The binder covers a patch of strands and an adjoining loop, where hydrophobic side chains lie beside polar and charged ones. This surface belongs to an RNA 2',3'-cyclic phosphodiesterase from an unclassified Mesosutterella, possibly a single domain of it.

Target: MAIEEPLRAFIALCPEEETRRKIYKVSKQIECLQPNGKFRLTPANKLHMTLAFLGNISQEDRRKILLMLRTGSFPGSRFVLDRMGVFPKSGILWLGETDSSLSALAGQVRKELANIRIGYDKTPFRAHVTLARNWRLPAPVIKFKPIVWDYGAPCLVLSIPDGRGRRNYLRIKSE

Starting design, a 66-residue minibinder: GRTSSELFDELKPENADPSESFEERFARISAEARRDGEDGHWRRMMRLVAPFLPSDEAAVVRAWLQ

In silico complex, binder last:
Amino acid sequence: MAIEEPLRAFIALCPEEETRRKIYKVSKQIECLQPNGKFRLTPANKLHMTLAFLGNISQEDRRKILLMLRTGSFPGSRFVLDRMGVFPKSGILWLGETDSSLSALAGQVRKELANIRIGYDKTPFRAHVTLARNWRLPAPVIKFKPIVWDYGAPCLVLSIPDGRGRRNYLRIKSE
Amino acid sequence: GRTSSELFDELKPENADPSESFEERFARISAEARRDGEDGHWRRMMRLVAPFLPSDEAAVVRAWLQ
């Protein structure tokens, strides 16, 4: 009997094509500076800003979450990725924001999840887009043009294990 | 050959050829998985994802998993 990794779910801002390309260009700059590094870049199609991590969810939870995202007060807005950093213990290189403007959005998402009795990871929100994993170097000193990110309503994302130690993301749309 | 993760990327609607139905696309990708020795991982992914697909697509996948 094979033991299978579970499906995981999270709520995130997912960049549109233009924003995705701008973020990925920063990742490629960094890769060029460290061509023999052992880190792994986040593929362009997996770039995102997690607002709440949910872990495993049921099909009924999926239905409730999608209704919440569709009917909740999540007006579109914008923020700027203008900071780069490292989480050294987890080996994550990231882009983030100086102004912490997304804390209110993340708080609203978490509040609405609590209202519909869906559990989420209580770790304090830290706005970041993971550029690379297995990062064992200091934070790079590079200049990059700040990236304006115009966003709409957050989406539900399923993280699906592929059986080879990697995960693919499926963005779930409401009807 | 491509991994199940790469195959799944092609199954997604944002990457779909609009002239190809979901059933045609799924069958083509599933055949590729089998040819490349990826069938086991592909079946596992499909079991996990099928409950979350639109109902017509879920039915295609569930029938194939039989």
């Amino acid at each position: 009997m094979a033991i299978e990794e579970p499906l995981r779910a999270f709520i995130a801002l997912c960049p549109e094509e233009e924003t995705r390309r701008k973020i990925y260009k920063v990742s490629k700059q960094i890769e060029c500076l460290q061509p023999n590094g052992k880190f792994r870049l986040t593929p362009a199609n997996k770039l995102h800003m997690t607002l709440a991590f949910l872990g495993n969810i049921s099909q009924e939870d999926r239905r409730k979450i999608l209704l919440m995202l569709r009917t909740g007060s999540f007006p579109g807005s914008r923020f700027v990725l203008d900071r780069m950093g490292v989480f050294p213990k987890s080996g994550i290189l990231w882009l983030g924001e100086t102004d912490s403007s997304l804390s209110a959005l993340a708080g609203q998402v978490r509040k609405e999840l609590a209202n519909i009795r869906i559990g989420y990871d209580k770790t304090p929100f830290r706005a970041h887009v993971t550029l690379a994993r297995n990062w064992r170097l200091p934070a790079p000193v590079i200049k990059f043009k700040p990236i304006v990110w115009d966003y709409g309503a957050p989406c539900l994302v399923l993280s699906i294990p592929d059986g080879r130690g990697r995960r693919n993301y499926l963005r779930i749309k409401s009807e | 050959g491509r991994t199940s993760s790469e195959l799944f990327d092609e199954l997604k609607p944002e990457n779909a050829d609009p002239s190809e139905s979901f059933e045609e696309r799924f069958a083509r990708i599933s055949a590729e998985a089998r040819r490349d020795g990826e069938d086991g991982h592909w079946r596992r992914m499909m079991r996990l994802v099928a409950p979350f697909l639109p109902s017509d697509e879920a039915a295609v996948v569930r029938a194939w998993l039989q």

All structures and effects here come from computation, and none has been measured. Each candidate is compared with the reference, the best design so far. Mutations are always in the binder.

What does S to M at position 4 do? This first-helix serine only grazes target D162.

Result: Predicted affinity decreases, and no reliable pose emerges. Methionine may be too bulky for this edge of the interface.

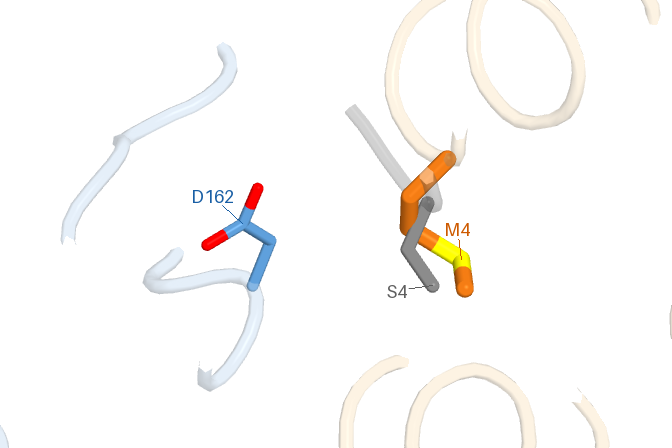
S to M at position 4 near target D162, with the old side chain gray, the new one orange and target residues blue. Only one of the repeated predictions is pictured each time, with dashes for its possible hydrogen bonds; the text follows the consensus of the predictions, so the two can differ.

What follows from M to Q at position 45? This third-helix methionine rests against target I160 and D162.

Result: The modelled interaction gets weaker, and the binder's placement becomes uncertain. A polar amide probably suits this packing site less well than methionine.

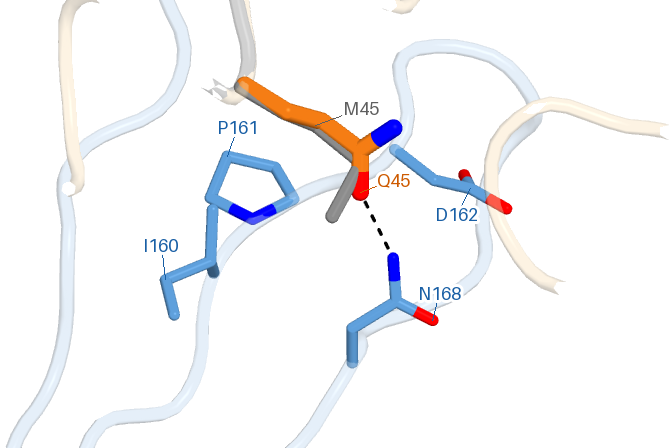
M to Q at position 45, with target I160, P161, D162 and N168.

How does the binder fare with S to A at position 4 and E to Q at position 14? S4 brushes target D162, while the loop residue E14 has no lasting contact.

Result: Predicted affinity is much higher, and this candidate becomes the reference. Neither new residue holds a steady contact, but binder H41 gains a hydrogen bond to the backbone of target D162, and binder F52 packs against target I57. Removing a negative charge near target E16 and E17 might help, though neither mutation can be credited alone.

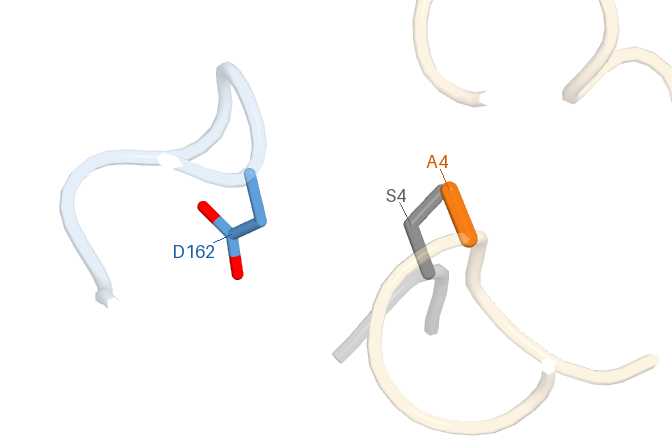
S to A at position 4, with target D162.

What does M to Q at position 45 do in this new reference? M45 still lies against target I160 and D162.

Result: Predicted affinity decreases sharply, again without a trustworthy pose. The site appears to need nonpolar packing in this background too.

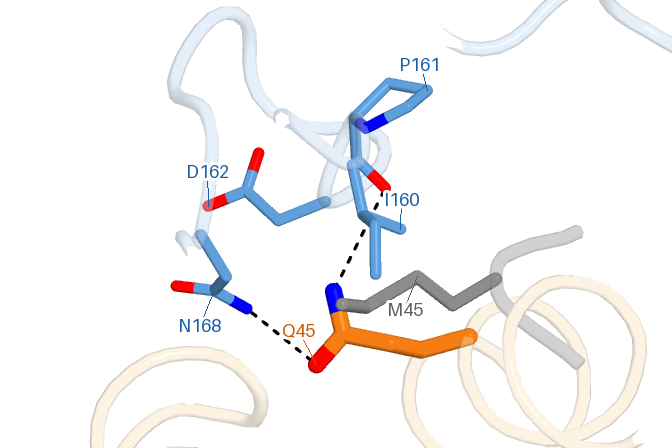
M to Q at position 45, beside target I160, P161, D162 and N168.

What about Q to V at position 14? The glutamine has no stable partner on the target.

Result: The mutation is predicted to weaken binding. Valine finds no partner either, so the contacts do not explain this; its branched side chain may suit the loop poorly.

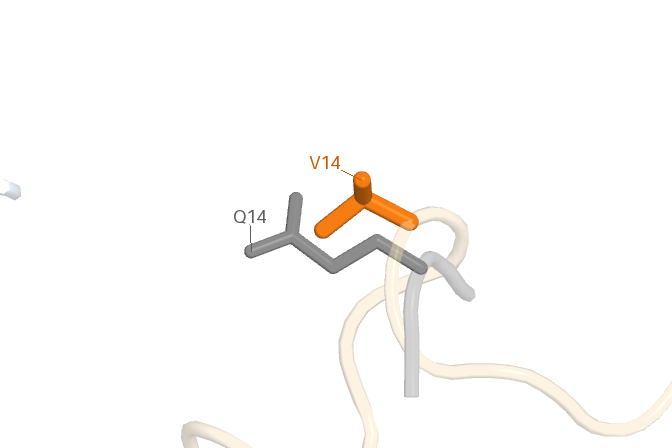
Q to V at position 14, with no target residue close enough to draw.

What is the effect of R to A at position 44? In the reference, this third-helix arginine just skims target G163.

Result: Predicted affinity is essentially unchanged, so the reference stays. Alanine makes no steady contact, and binder H41 loses its bond to the target D162 backbone. The arginine seems dispensable.

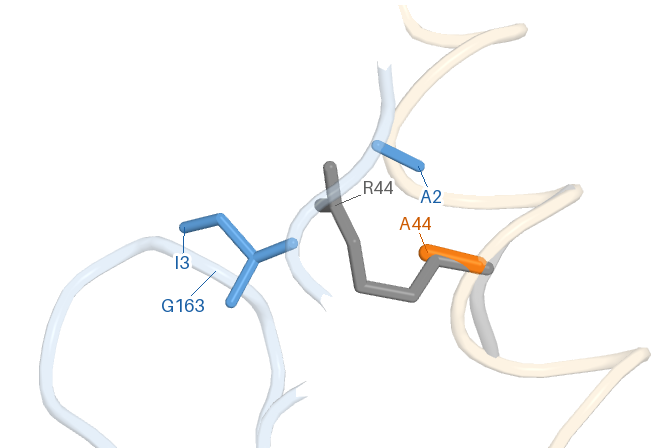
R to A at position 44, with target A2, I3 and G163.

What happens with S to H at position 5 and D to A at position 9? Both first-helix residues hydrogen-bond to target N168, and S5 also packs against target D162.

Result: The modelled interaction gets far weaker, with no dependable pose. Histidine may crowd the site, and alanine has no side-chain group for hydrogen bonding, but their shares cannot be separated.

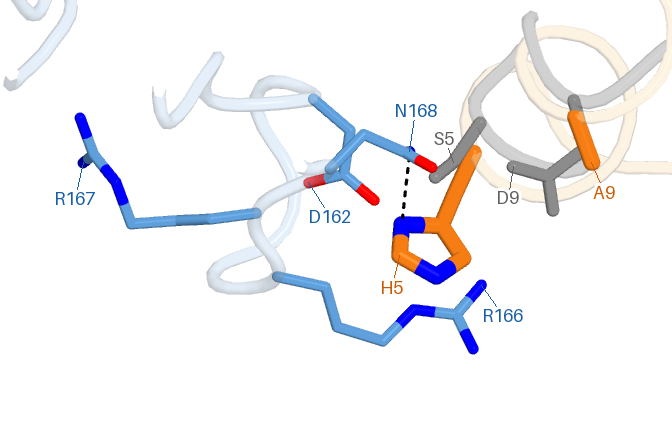
S to H at position 5 and D to A at position 9, with target D162, R166, R167 and N168.

And S to A at position 5 with D to E at position 9? The same partners of target N168 are replaced.

Result: Predicted affinity is much lower, and the pose is again uncertain. Alanine lacks the hydroxyl and glutamate reaches farther than aspartate, so either could upset the bonding geometry.

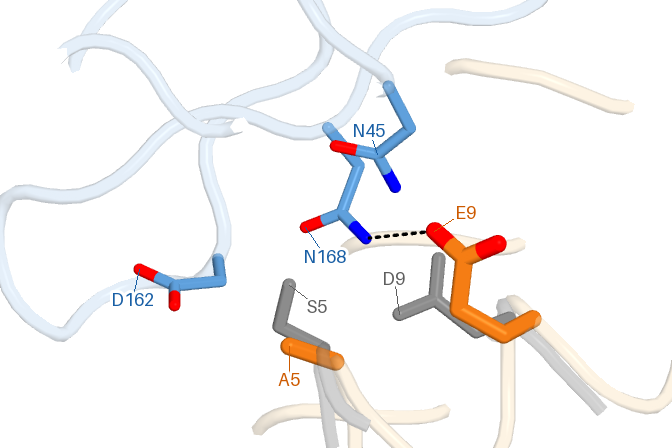
S to A at position 5 and D to E at position 9, with target N45, D162 and N168.

What comes of K to F at position 12? This loop lysine hydrogen-bonds to target N168 and the backbone of target Y169.

Result: Predicted affinity increases, making this the reference. F12 packs against target L170, and covering that leucine plausibly outweighs the lost bonds. Binder D9 and Q14 gain hydrogen bonds to target N45 and R20, respectively. Binder M45 shifts from target I160 to N168, and binder F52 leaves target S58.

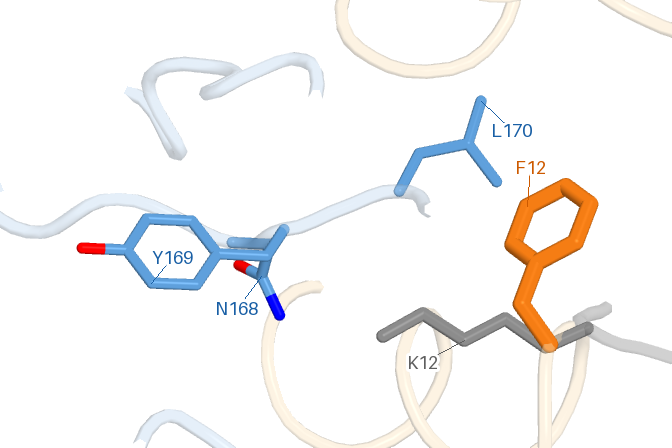
K to F at position 12, with target N168, Y169 and L170.

How do H to Y at position 41 and R to E at position 62 compare? H41, in the third helix, packs against target G163 and R164 and bonds to the D162 backbone. Binder R62, in the fourth helix, has no steady contact.

Result: Predicted affinity barely moves, and neither mutation is kept. Y41 retains the packing without the hydrogen bond, while E62 stays unengaged. The ring may matter more than the bond.

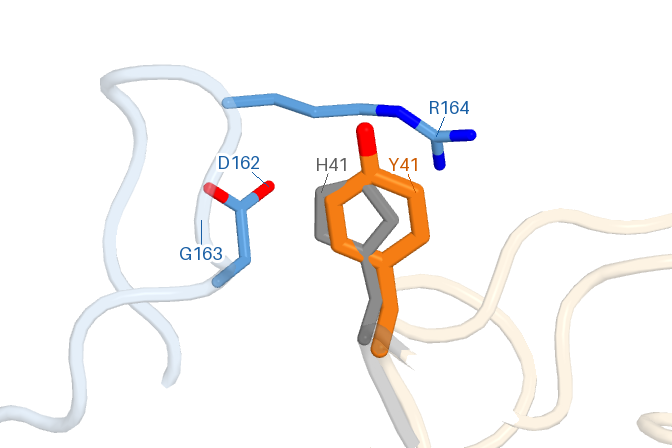
H to Y at position 41, with target D162, G163 and R164.

What does V to I at position 49 bring? This third-helix valine sits against target I160 and L170.

Result: The modelled interaction stays about as strong, and valine remains. Isoleucine touches the same residues, while binder L53 loses contact with target L170. Extra bulk seems tolerated but unrewarded.

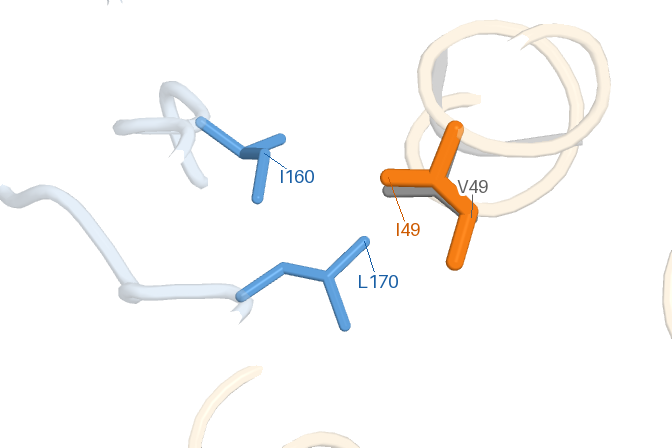
V to I at position 49, with target I160 and L170.

What about Q to A at position 14? The glutamine now hydrogen-bonds to target R20.

Result: Predicted affinity holds roughly level, so Q14 stays. The bond disappears, suggesting it contributes little. Binder M45 and F52 regain target I160 and S58, respectively, while binder V49 and L53 leave target L170.

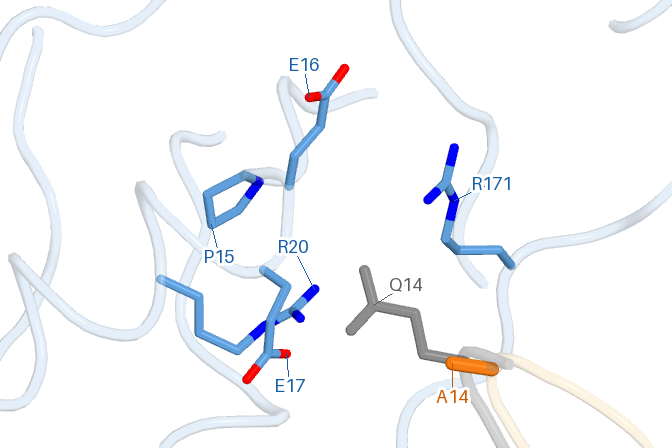
Q to A at position 14, with target P15, E16, E17, R20 and R171.

What follows from H to Y at position 41 with M to Q at position 45? H41 contacts the target loop from D162 to R164, and M45 packs against target D162 and N168.

Result: The pair is predicted to weaken binding greatly, and no convincing pose is found. Glutamine is the likelier cause, since it lowers predicted affinity alone and Y41 is tolerated in another pairing.

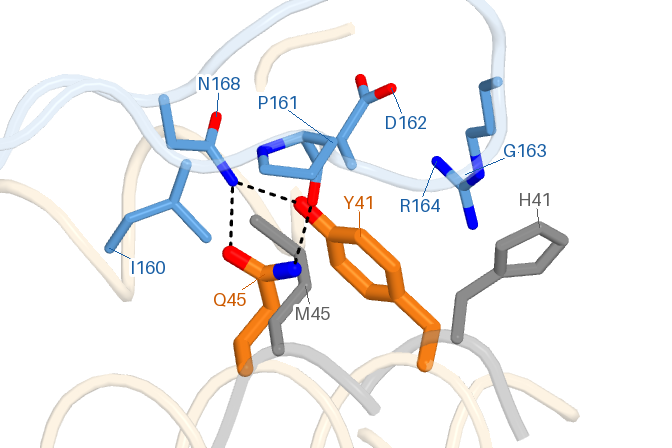
H to Y at position 41 and M to Q at position 45, with target I160, P161, D162, G163, R164 and N168.

How do F to H at position 8 and E to D at position 38 fare? F8, in the first helix, lies against target N168 and L170. E38, in the third, forms a salt bridge with target R164.

Result: Predicted affinity decreases steeply, although both new residues keep those contacts. Binder H41 loses its bond to target D162 and binder M45 leaves target N168, while binder Q14 bonds to the target P15 backbone. A more polar ring beside leucine, a shorter acid, or both may be responsible.

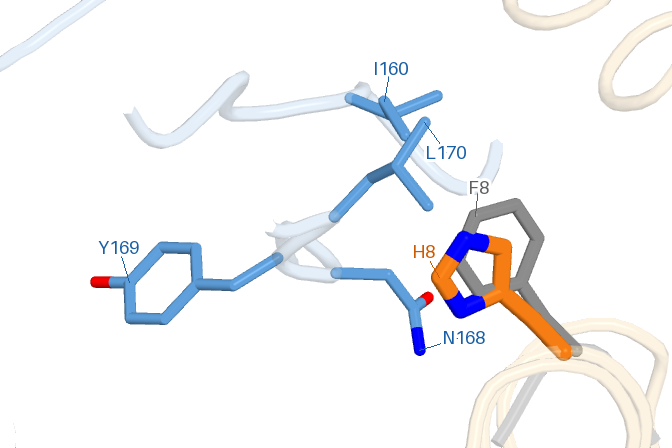
F to H at position 8, with target I160, N168, Y169 and L170.

What happens with S to A at position 5 and F to Y at position 12? S5 touches target D162 and bonds to target N168 through both backbone and side chain. F12 rests on target L170.

Result: The modelled interaction gets much weaker. A5 keeps its packing and backbone bond but loses the side-chain bond, and Y12 still touches target L170. Binder L48 leaves target I160, binder V49 and L53 leave target L170, and binder F52 gains target S58. Either the missing serine hydroxyl or the added tyrosine hydroxyl could be the cause.

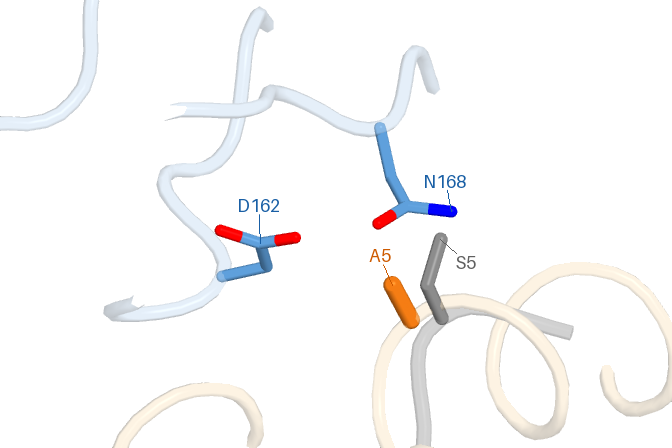
S to A at position 5, with target D162 and N168.

The best design overall carries S to A at position 4, K to F at position 12 and E to Q at position 14. Its predicted affinity is far higher than the starting design's, and its interface is modelled with confidence.

Final design: GRTASELFDELFPQNADPSESFEERFARISAEARRDGEDGHWRRMMRLVAPFLPSDEAAVVRAWLQ

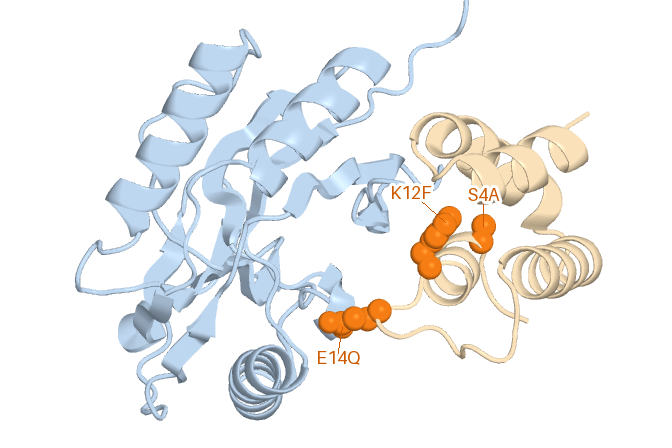
The final complex, with the target pale blue, the binder pale orange and side chains that differ from the start as orange spheres.

For this target, the predictions favor hydrophobic cover over its L7, L158, I160 and L170, supplied by binder F8, F12, L48, V49, F52 and L53. They also favor methionine at binder position 45 and the short polar pair S5 and D9 facing target N168. A ring at binder position 41 lies against the target loop, and binder E38 pairs with target R164. Position 4 does best small, position 14 accepts glutamine or alanine, and positions 44 and 49 allow some change.

The predictions argue against methionine at position 4, valine at 14 and glutamine at 45. Replacing S5, D9, F8 or E38, or putting tyrosine at 12, also looks risky, though that evidence comes only from paired mutations.